# Fitting a minibinder to a Flavobacteriaceae ABC-three component system protein

The surface this binder covers is a mostly helical patch with an adjoining loop, mixing hydrophobic and charged side chains. It belongs to an ABC-three component system protein from Flavobacteriaceae, possibly a single domain of it. A 78-residue minibinder meets it with helices 2 and 3.

Target sequence: MAEFKQNAGPNSEQYASEGTMYIKKGIHFHYEKPVDEKYIQYLKLVEEFEEEVENGDSNIGDFIDKLLYYTNRSYDDKLDLKEKLKLGGYNESYYKKANALKEKYAMNFSVDELSISAQKIHAYILAEVSYRFFLHINPFIEENYSKVDISELINIKVVEPIEAILSQKNVLNIYKEDIMCMIYFLTGNCHINWN

Starting binder: SVEALIAAARAMRREVARRPSTKLTDYLGRVLSRLIDDLEGFAERNPGGSDPENTAFVISKGEELLRKIARKLEEEDQ

Modelled complex:
Amino acid sequence: MAEFKQNAGPNSEQYASEGTMYIKKGIHFHYEKPVDEKYIQYLKLVEEFEEEVENGDSNIGDFIDKLLYYTNRSYDDKLDLKEKLKLGGYNESYYKKANALKEKYAMNFSVDELSISAQKIHAYILAEVSYRFFLHINPFIEENYSKVDISELINIKVVEPIEAILSQKNVLNIYKEDIMCMIYFLTGNCHINWN
Amino acid sequence: SVEALIAAARAMRREVARRPSTKLTDYLGRVLSRLIDDLEGFAERNPGGSDPENTAFVISKGEELLRKIARKLEEEDQ
Repeated sequence: MAEFKQNAGPNSEQYASEGTMYIKKGIHFHYEKPVDEKYIQYLKLVEEFEEEVENGDSNIGDFIDKLLYYTNRSYDDKLDLKEKLKLGGYNESYYKKANALKEKYAMNFSVDELSISAQKIHAYILAEVSYRFFLHINPFIEENYSKVDISELINIKVVEPIEAILSQKNVLNIYKEDIMCMIYFLTGNCHINWN
Repeated sequence: SVEALIAAARAMRREVARRPSTKLTDYLGRVLSRLIDDLEGFAERNPGGSDPENTAFVISKGEELLRKIARKLEEEDQ
């Protein structure tokens, strides 16, 4: 806790990563295991997807409520991606790259909207991205950590753990870049804030 | 072009809207409306193809989605 208020910016990677702050001191005692329930839940969704593919396209329903929550622009959302990043202190060049990633995900996602099982996987991963950002990233943004430190925290606390889940069986071909795309997609849809 | 894709998506949405209202056709109408909104936003932010690699990706994915929707409509007709 104290190291979040010091001149921890340049060396904060070891301090800001609370789940990894024990790496040098025997991480096995306090390390959060990423394997158990998350892998089980994800793998169940993968089985549903594989059954849908094997049995042919059976998408006859509507969007699932959980997916709609993450993909709809809230009527309360008055700030788009550009404005949210500007409030977080990011410049136009950063916005342009982030927006390209957001648009890339939106198009990939649109193709998967025709499959209920793919919708469930997207909703699961979007929920995980949103939760991990809120839990592990937002507190350090609120404490005005440097953009370099925030970028490293995003990689360690959001991108890598989610990539590990997906790598169990990556049926939708979602990789590290796509996870970054999801972060910016959720930012534009008012589920992630950078200020 | 993104404008040609938007025109194609709008044409398909009109075709879906002329069909009897069913769970499938209502759903496809919402999918097409979301696609059109996304493409129009993309075109507004990227006038004149200012990001050619991303523009090609967007067109490719939008065409893939339209093909899948056309296939589902054809399957319903049988």

Every structure and effect here comes from prediction, with nothing measured. Each candidate makes substitutions in the current lead, the best binder so far, and is compared with it.

## L28Y/L39F

Our model suggests that L28Y/L39F severely hinders recognition of the target. In the starting helix 2, Leu28 grazes the target's Leu114 and Leu39 rests against its Met107. The aromatic replacements may be too bulky, but the candidate has no reliable pose to check.

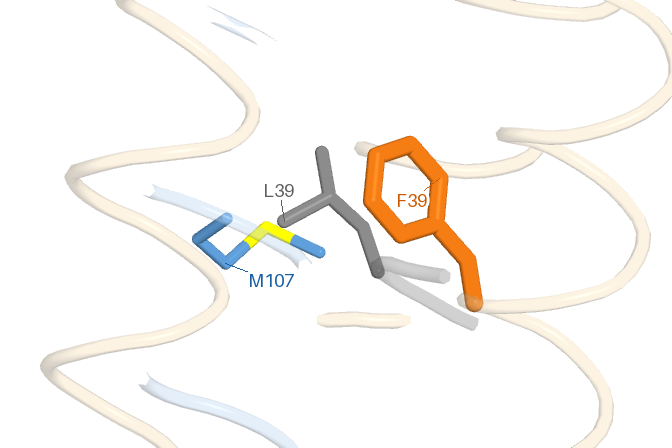
L39F beside the target's Met107, with the old side chain gray, the new one orange and target residues blue. Each close-up shows one of several predicted models, with close polar atoms joined by dashes; the text goes by what most predictions agree on, which may be fewer bonds.

## V58I/E64R

V58I/E64R in the binder is expected to lower affinity. On helix 3, Val58 meets the target's Met107 and Glu64 its Val111. One substitution adds a carbon and the other reverses a charge; the resulting complex is too uncertain to separate their effects.

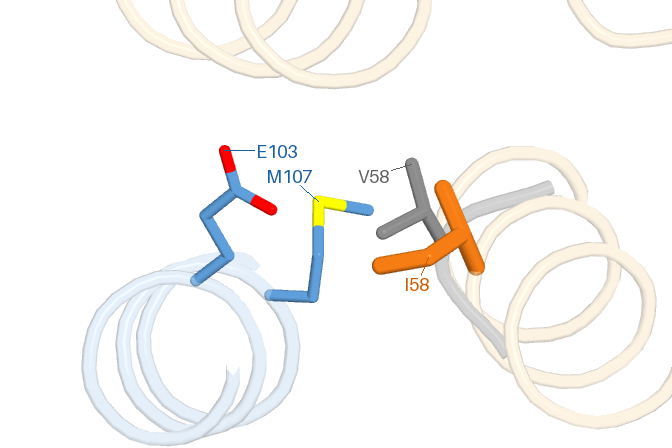
V58I near the target's Glu103 and Met107.

## K61I/I69F

K61I/I69F makes predicted binding much weaker. The binder's Lys61 lies along the target's Met107 and Val111 and hydrogen-bonds to Asn108, which isoleucine's side chain cannot do. Phenylalanine may also crowd the target's Leu114, where Ile69 sits. No dependable pose emerges to confirm either idea.

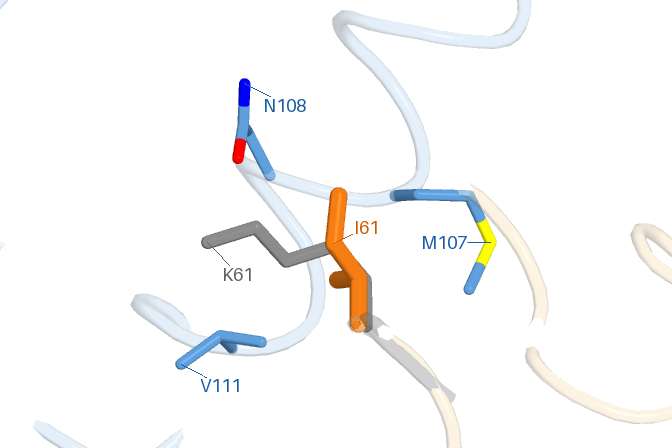
K61I, overlaid on the earlier pose, with the target's Met107, Asn108 and Val111.

## L28M/K68R

Relative to the current lead, L28M/K68R weakens the predicted interaction. Both substitutions are conservative, at positions bordering the target's Leu114 and Val111, respectively. The candidate's placement is uncertain, and the old contacts do not explain the loss.

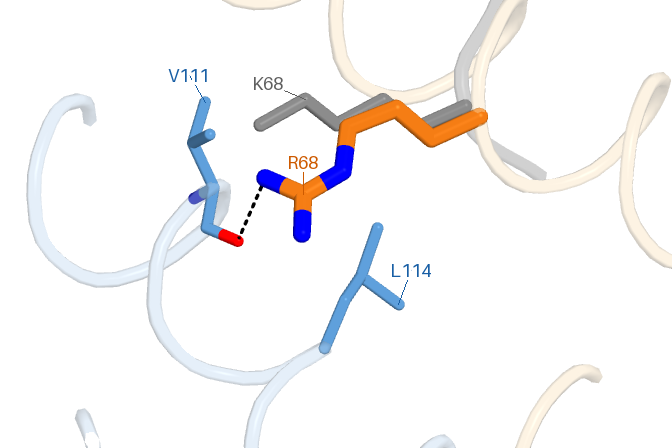
K68R beside the target's Val111 and Leu114.

## Y27V/N54H

Our model suggests that Y27V/N54H enhances recognition, making it the current lead. On helix 2, Tyr27 spans the target's Gly61 to Phe63 and Leu114, with hydrogen bonds to Gln119 and the Glu113 backbone. Valine touches only Ile60 and Phe63 there, while the binder's Lys23 gains contact with Gly61.

On helix 3, Asn54 only skims the target's Ala100, Glu103 and Lys104. Histidine settles against them and hydrogen-bonds to Glu103. That closer fit plausibly helps, though neither substitution is tested alone.

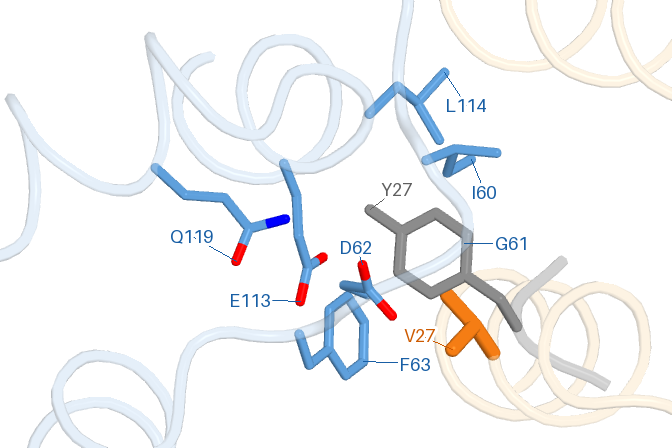
Y27V with the target's Ile60 to Phe63, Glu113, Leu114 and Gln119.

## V27D/E76A

V27D/E76A is expected to raise affinity and is carried forward. Asp27 keeps valine's contact with the target's Phe63 but leaves Ile60. Binder position 76 has no lasting target contact as either residue, so the contacts leave this gain unexplained.

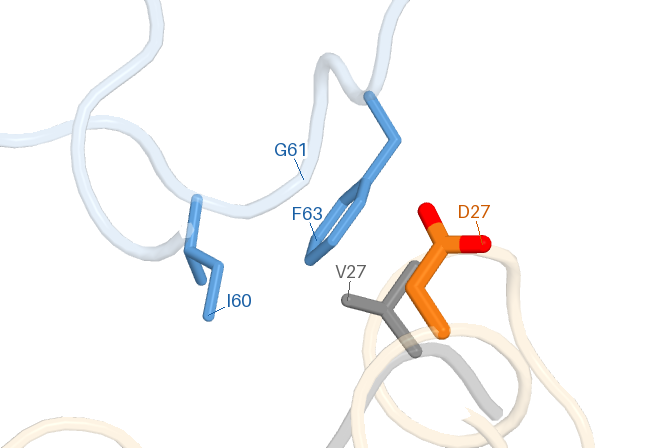
V27D near the target's Ile60, Gly61 and Phe63.

## R34K/K68W

R34K/K68W makes modelled binding far weaker. In the lead, Arg34 on helix 2 leans on the target's Phe109 and forms a salt bridge with Glu113, while Lys68 lies over Val111 and Leu114. A shorter cation might miss the bridge and tryptophan might not fit, but no trustworthy pose results.

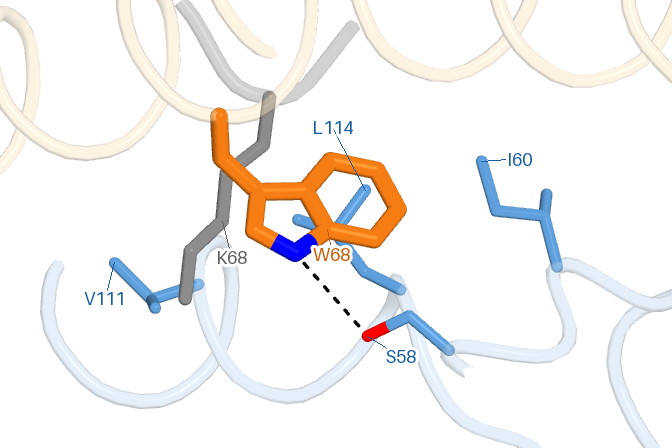
K68W with the target's Ser58, Ile60, Val111 and Leu114.

## D27L/K72Q

Against the current lead, D27L/K72Q leaves the predicted interaction about the same and is not kept. Leu27 regains the target's Ile60 alongside Phe63. On helix 3, Gln72 loses lysine's hydrogen bond to the target's Ser58 backbone and loosens against Ser58 and Ile60. The binder's Val31 gains contacts and Leu28 loses its hold on Ile60, so these shifts may cancel.

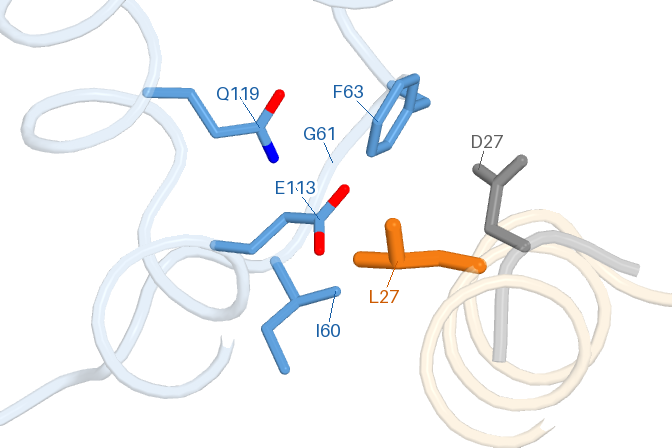
D27L with the target's Ile60, Gly61, Phe63, Glu113 and Gln119.

## R45K/F57Y

Our model suggests that R45K/F57Y greatly hinders recognition. On helix 2, Lys45 loses arginine's salt bridge to the target's Glu103 yet stays near the like-charged Lys102. On helix 3, Tyr57 keeps phenylalanine's contact with the target's Lys104 and adds a hydrogen bond to Asn108. The lost bridge is a plausible cost, as is the binder's Asp27 approaching the target's Asp62.

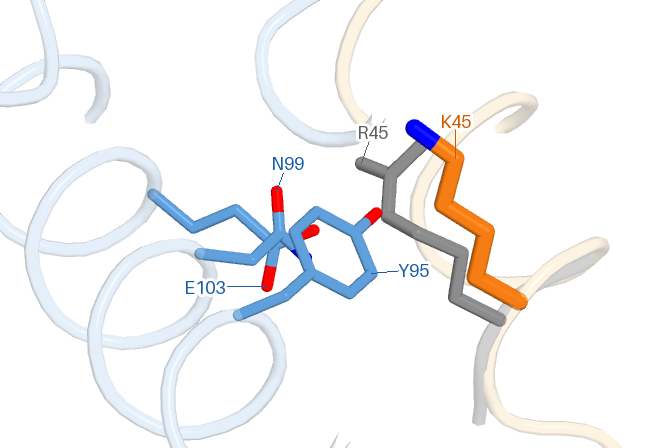
R45K near the target's Tyr95, Asn99 and Glu103.

## R30K/F57N

R30K/F57N is expected to lower affinity sharply. The lead's Arg30, on helix 2, only brushes the target's Phe63, while Phe57 lies against Lys104. Asparagine gives up a broad ring suited to lysine's hydrocarbon stem, which may matter, though the new complex is unresolved.

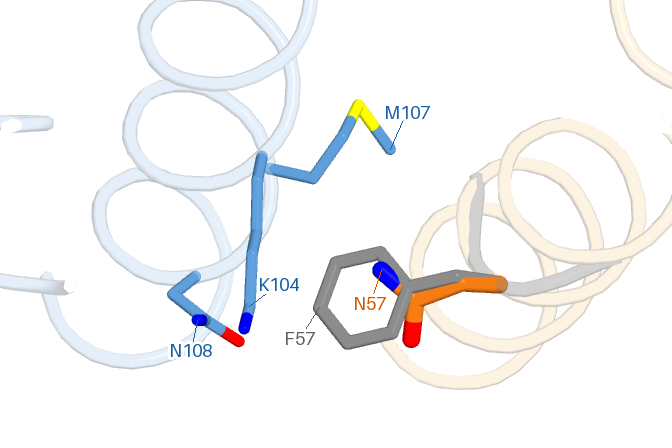
F57N, overlaid on the earlier pose, with the target's Lys104, Met107 and Asn108.

## L65F/K68E

L65F/K68E makes predicted binding much weaker. The binder's Leu65 nestles among the target's Ser110, Val111 and Leu114, with Lys68 alongside. A rigid ring could overfill this spot, and glutamate shortens and reverses the charge of its neighbour. Without a credible pose, both remain guesses.

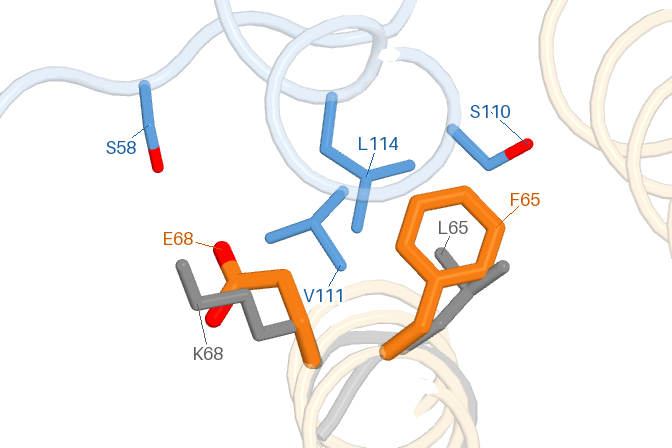
L65F/K68E, overlaid on the earlier pose, with the target's Ser58, Ser110, Val111 and Leu114.

## R30I/G62I

Compared with the current lead, R30I/G62I greatly weakens the modelled interaction, leaving no convincing pose. The binder's Arg30 and Gly62 make only glancing contact with the target's Phe63 and Met107, respectively. Glycine, on helix 3, may occupy a spot too tight for a branched side chain.

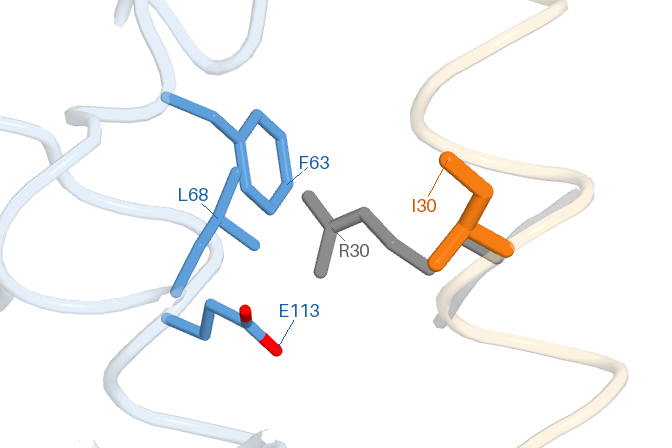
R30I, overlaid on the earlier pose, with the target's Phe63, Leu68 and Glu113.

## D27Y/R30W

Our model suggests that D27Y/R30W strongly hinders recognition. Large aromatics replace neighbouring binder residues that face the target's Phe63. The starting design accommodates Tyr27, so tryptophan or the combination may be responsible, but the model cannot place this candidate with confidence.

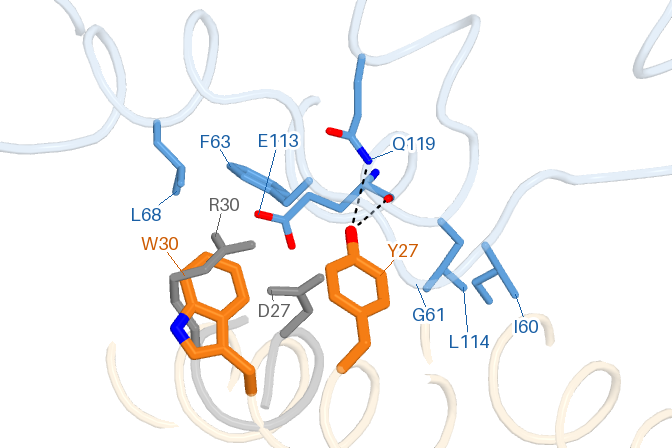
D27Y/R30W with nearby target residues, including Ile60, Phe63, Leu68 and Glu113.

## R34K/K72Q

R34K/K72Q is expected to lower affinity. Lys34 stays on the target's Phe109 but trades the Glu113 salt bridge for a hydrogen bond to Ser110. Gln72 retains the bond to the target's Ser58 backbone but loses its packing, and the binder's Asp27 leaves Phe63. Since K72Q also appears in an earlier neutral pair, the lost bridge is the likelier cause.

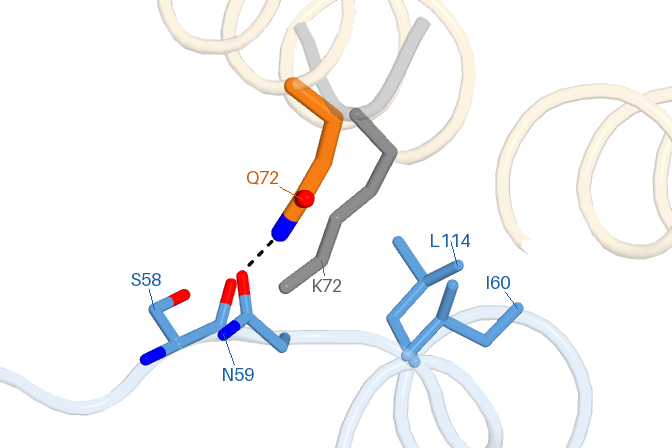
K72Q beside the target's Ser58, Asn59, Ile60 and Leu114.

## R30H/G62V

R30H/G62V makes computed binding far weaker, with no reliable pose. Valine again puts a branched side chain where the binder's Gly62 grazes the target's Met107. Every candidate replacing Arg30 fares badly, which its slight contact with the target's Phe63 does not explain, though each carries another substitution.

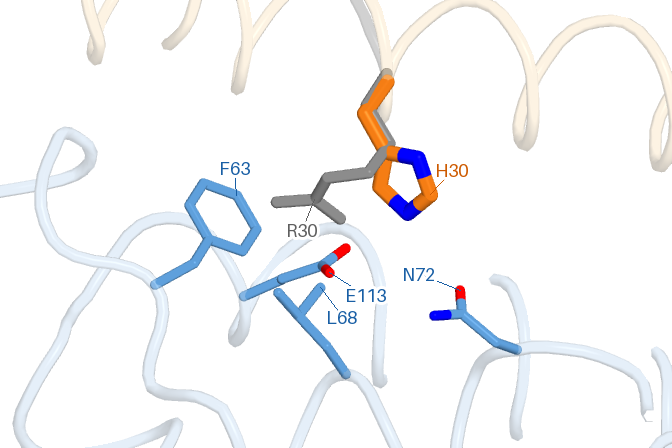
R30H near the target's Phe63, Leu68, Asn72 and Glu113.

## K23D/K72L

Relative to the current lead, K23D/K72L makes the predicted interaction neither stronger nor weaker, so the lead stays. On helix 2, Asp23 gives up lysine's contacts with the target's Gly61 and Asp62 and brings like charge near the latter. Leu72 loses the bond to the target's Ser58 but rests on Ile60 and Leu114, hydrophobic contact that may compensate.

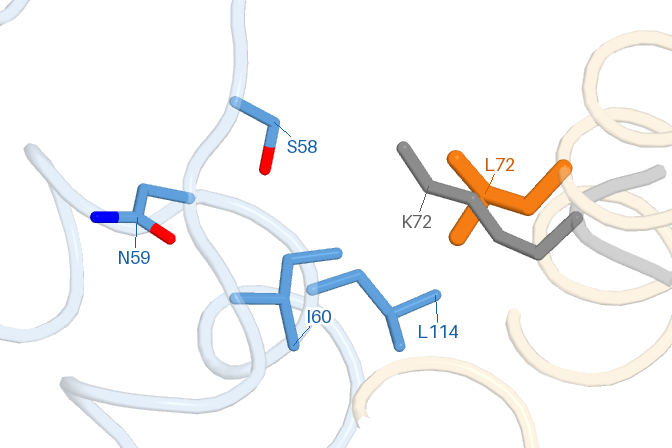
K72L beside the target's Ser58, Asn59, Ile60 and Leu114.

## D38L/F42L

Our model suggests that D38L/F42L enhances recognition, and it becomes the current lead. On helix 2, Asp38 hardly reaches the target's Ala106, whereas leucine fits against Glu103 and Met107. Leu42 makes less contact with Glu103 than phenylalanine does, and the binder's Arg34 gains a hydrogen bond to the target's Ser110. Replacing an acid near a glutamate with a side chain that covers methionine plausibly helps, though the pair shares the credit.

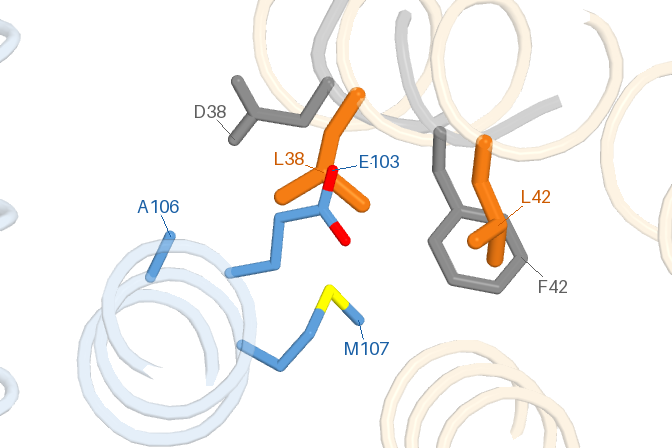
D38L/F42L with the target's Glu103, Ala106 and Met107.

## R45K/E64L

R45K/E64L is expected to lower affinity. Lys45 again loses the salt bridge to the target's Glu103, now just brushing Asn99, while Leu64 meets Val111 as glutamate does. The binder's Arg30 also loses a bridge to the target's Glu113, present in this lead, and Arg34 leaves Phe109 and Ser110. Both R45K candidates suggest that arginine's reach matters.

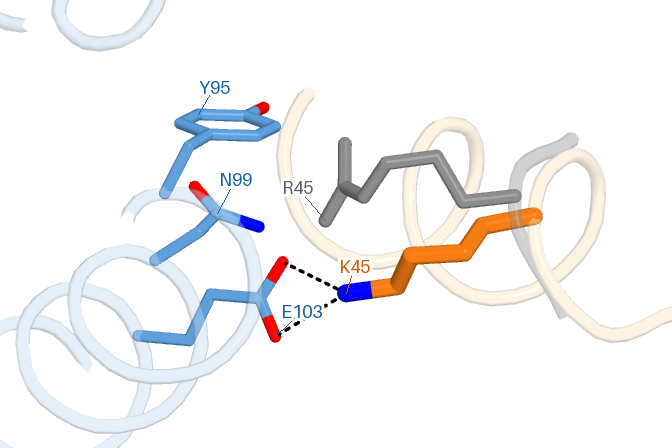
R45K with the target's Tyr95, Asn99 and Glu103.

## What the target wants

The best design combines Y27D/D38L/F42L/N54H/E76A. It is predicted to bind far better than the start, with a confidently modelled interface.

Final binder: SVEALIAAARAMRREVARRPSTKLTDDLGRVLSRLIDLLEGLAERNPGGSDPEHTAFVISKGEELLRKIARKLEEADQ

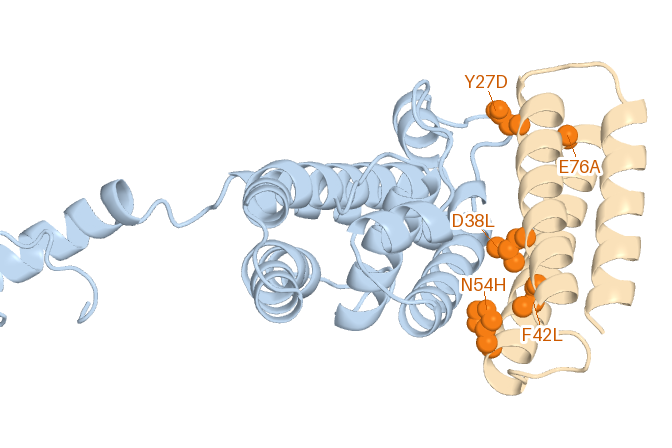
The final complex, with the target pale blue, the binder pale orange and side chains that differ from the start as orange spheres.

The predictions favor aliphatic side chains over the target's hydrophobic ridge: binder Leu35, Leu38 and Val58 on Met107, Leu65 on Val111 and Leu114, and Ile69 on Leu114. The stems of binder Lys61 and Lys68 extend that cover, and Phe57 rests on the target's Lys104.

Around the ridge, they favor partners for the target's glutamates: binder Arg30 and Arg34 for Glu113, and Arg45 and His54 for Glu103. Binder positions 27 and 72, near the target's loop, appear more forgiving, with aspartate or leucine acceptable at 27.

The predictions argue against swapping those arginines for lysine, adding branched side chains at binder Gly62, or introducing aromatics along the ridge. Because every substitution comes paired, these preferences for individual positions remain inferences.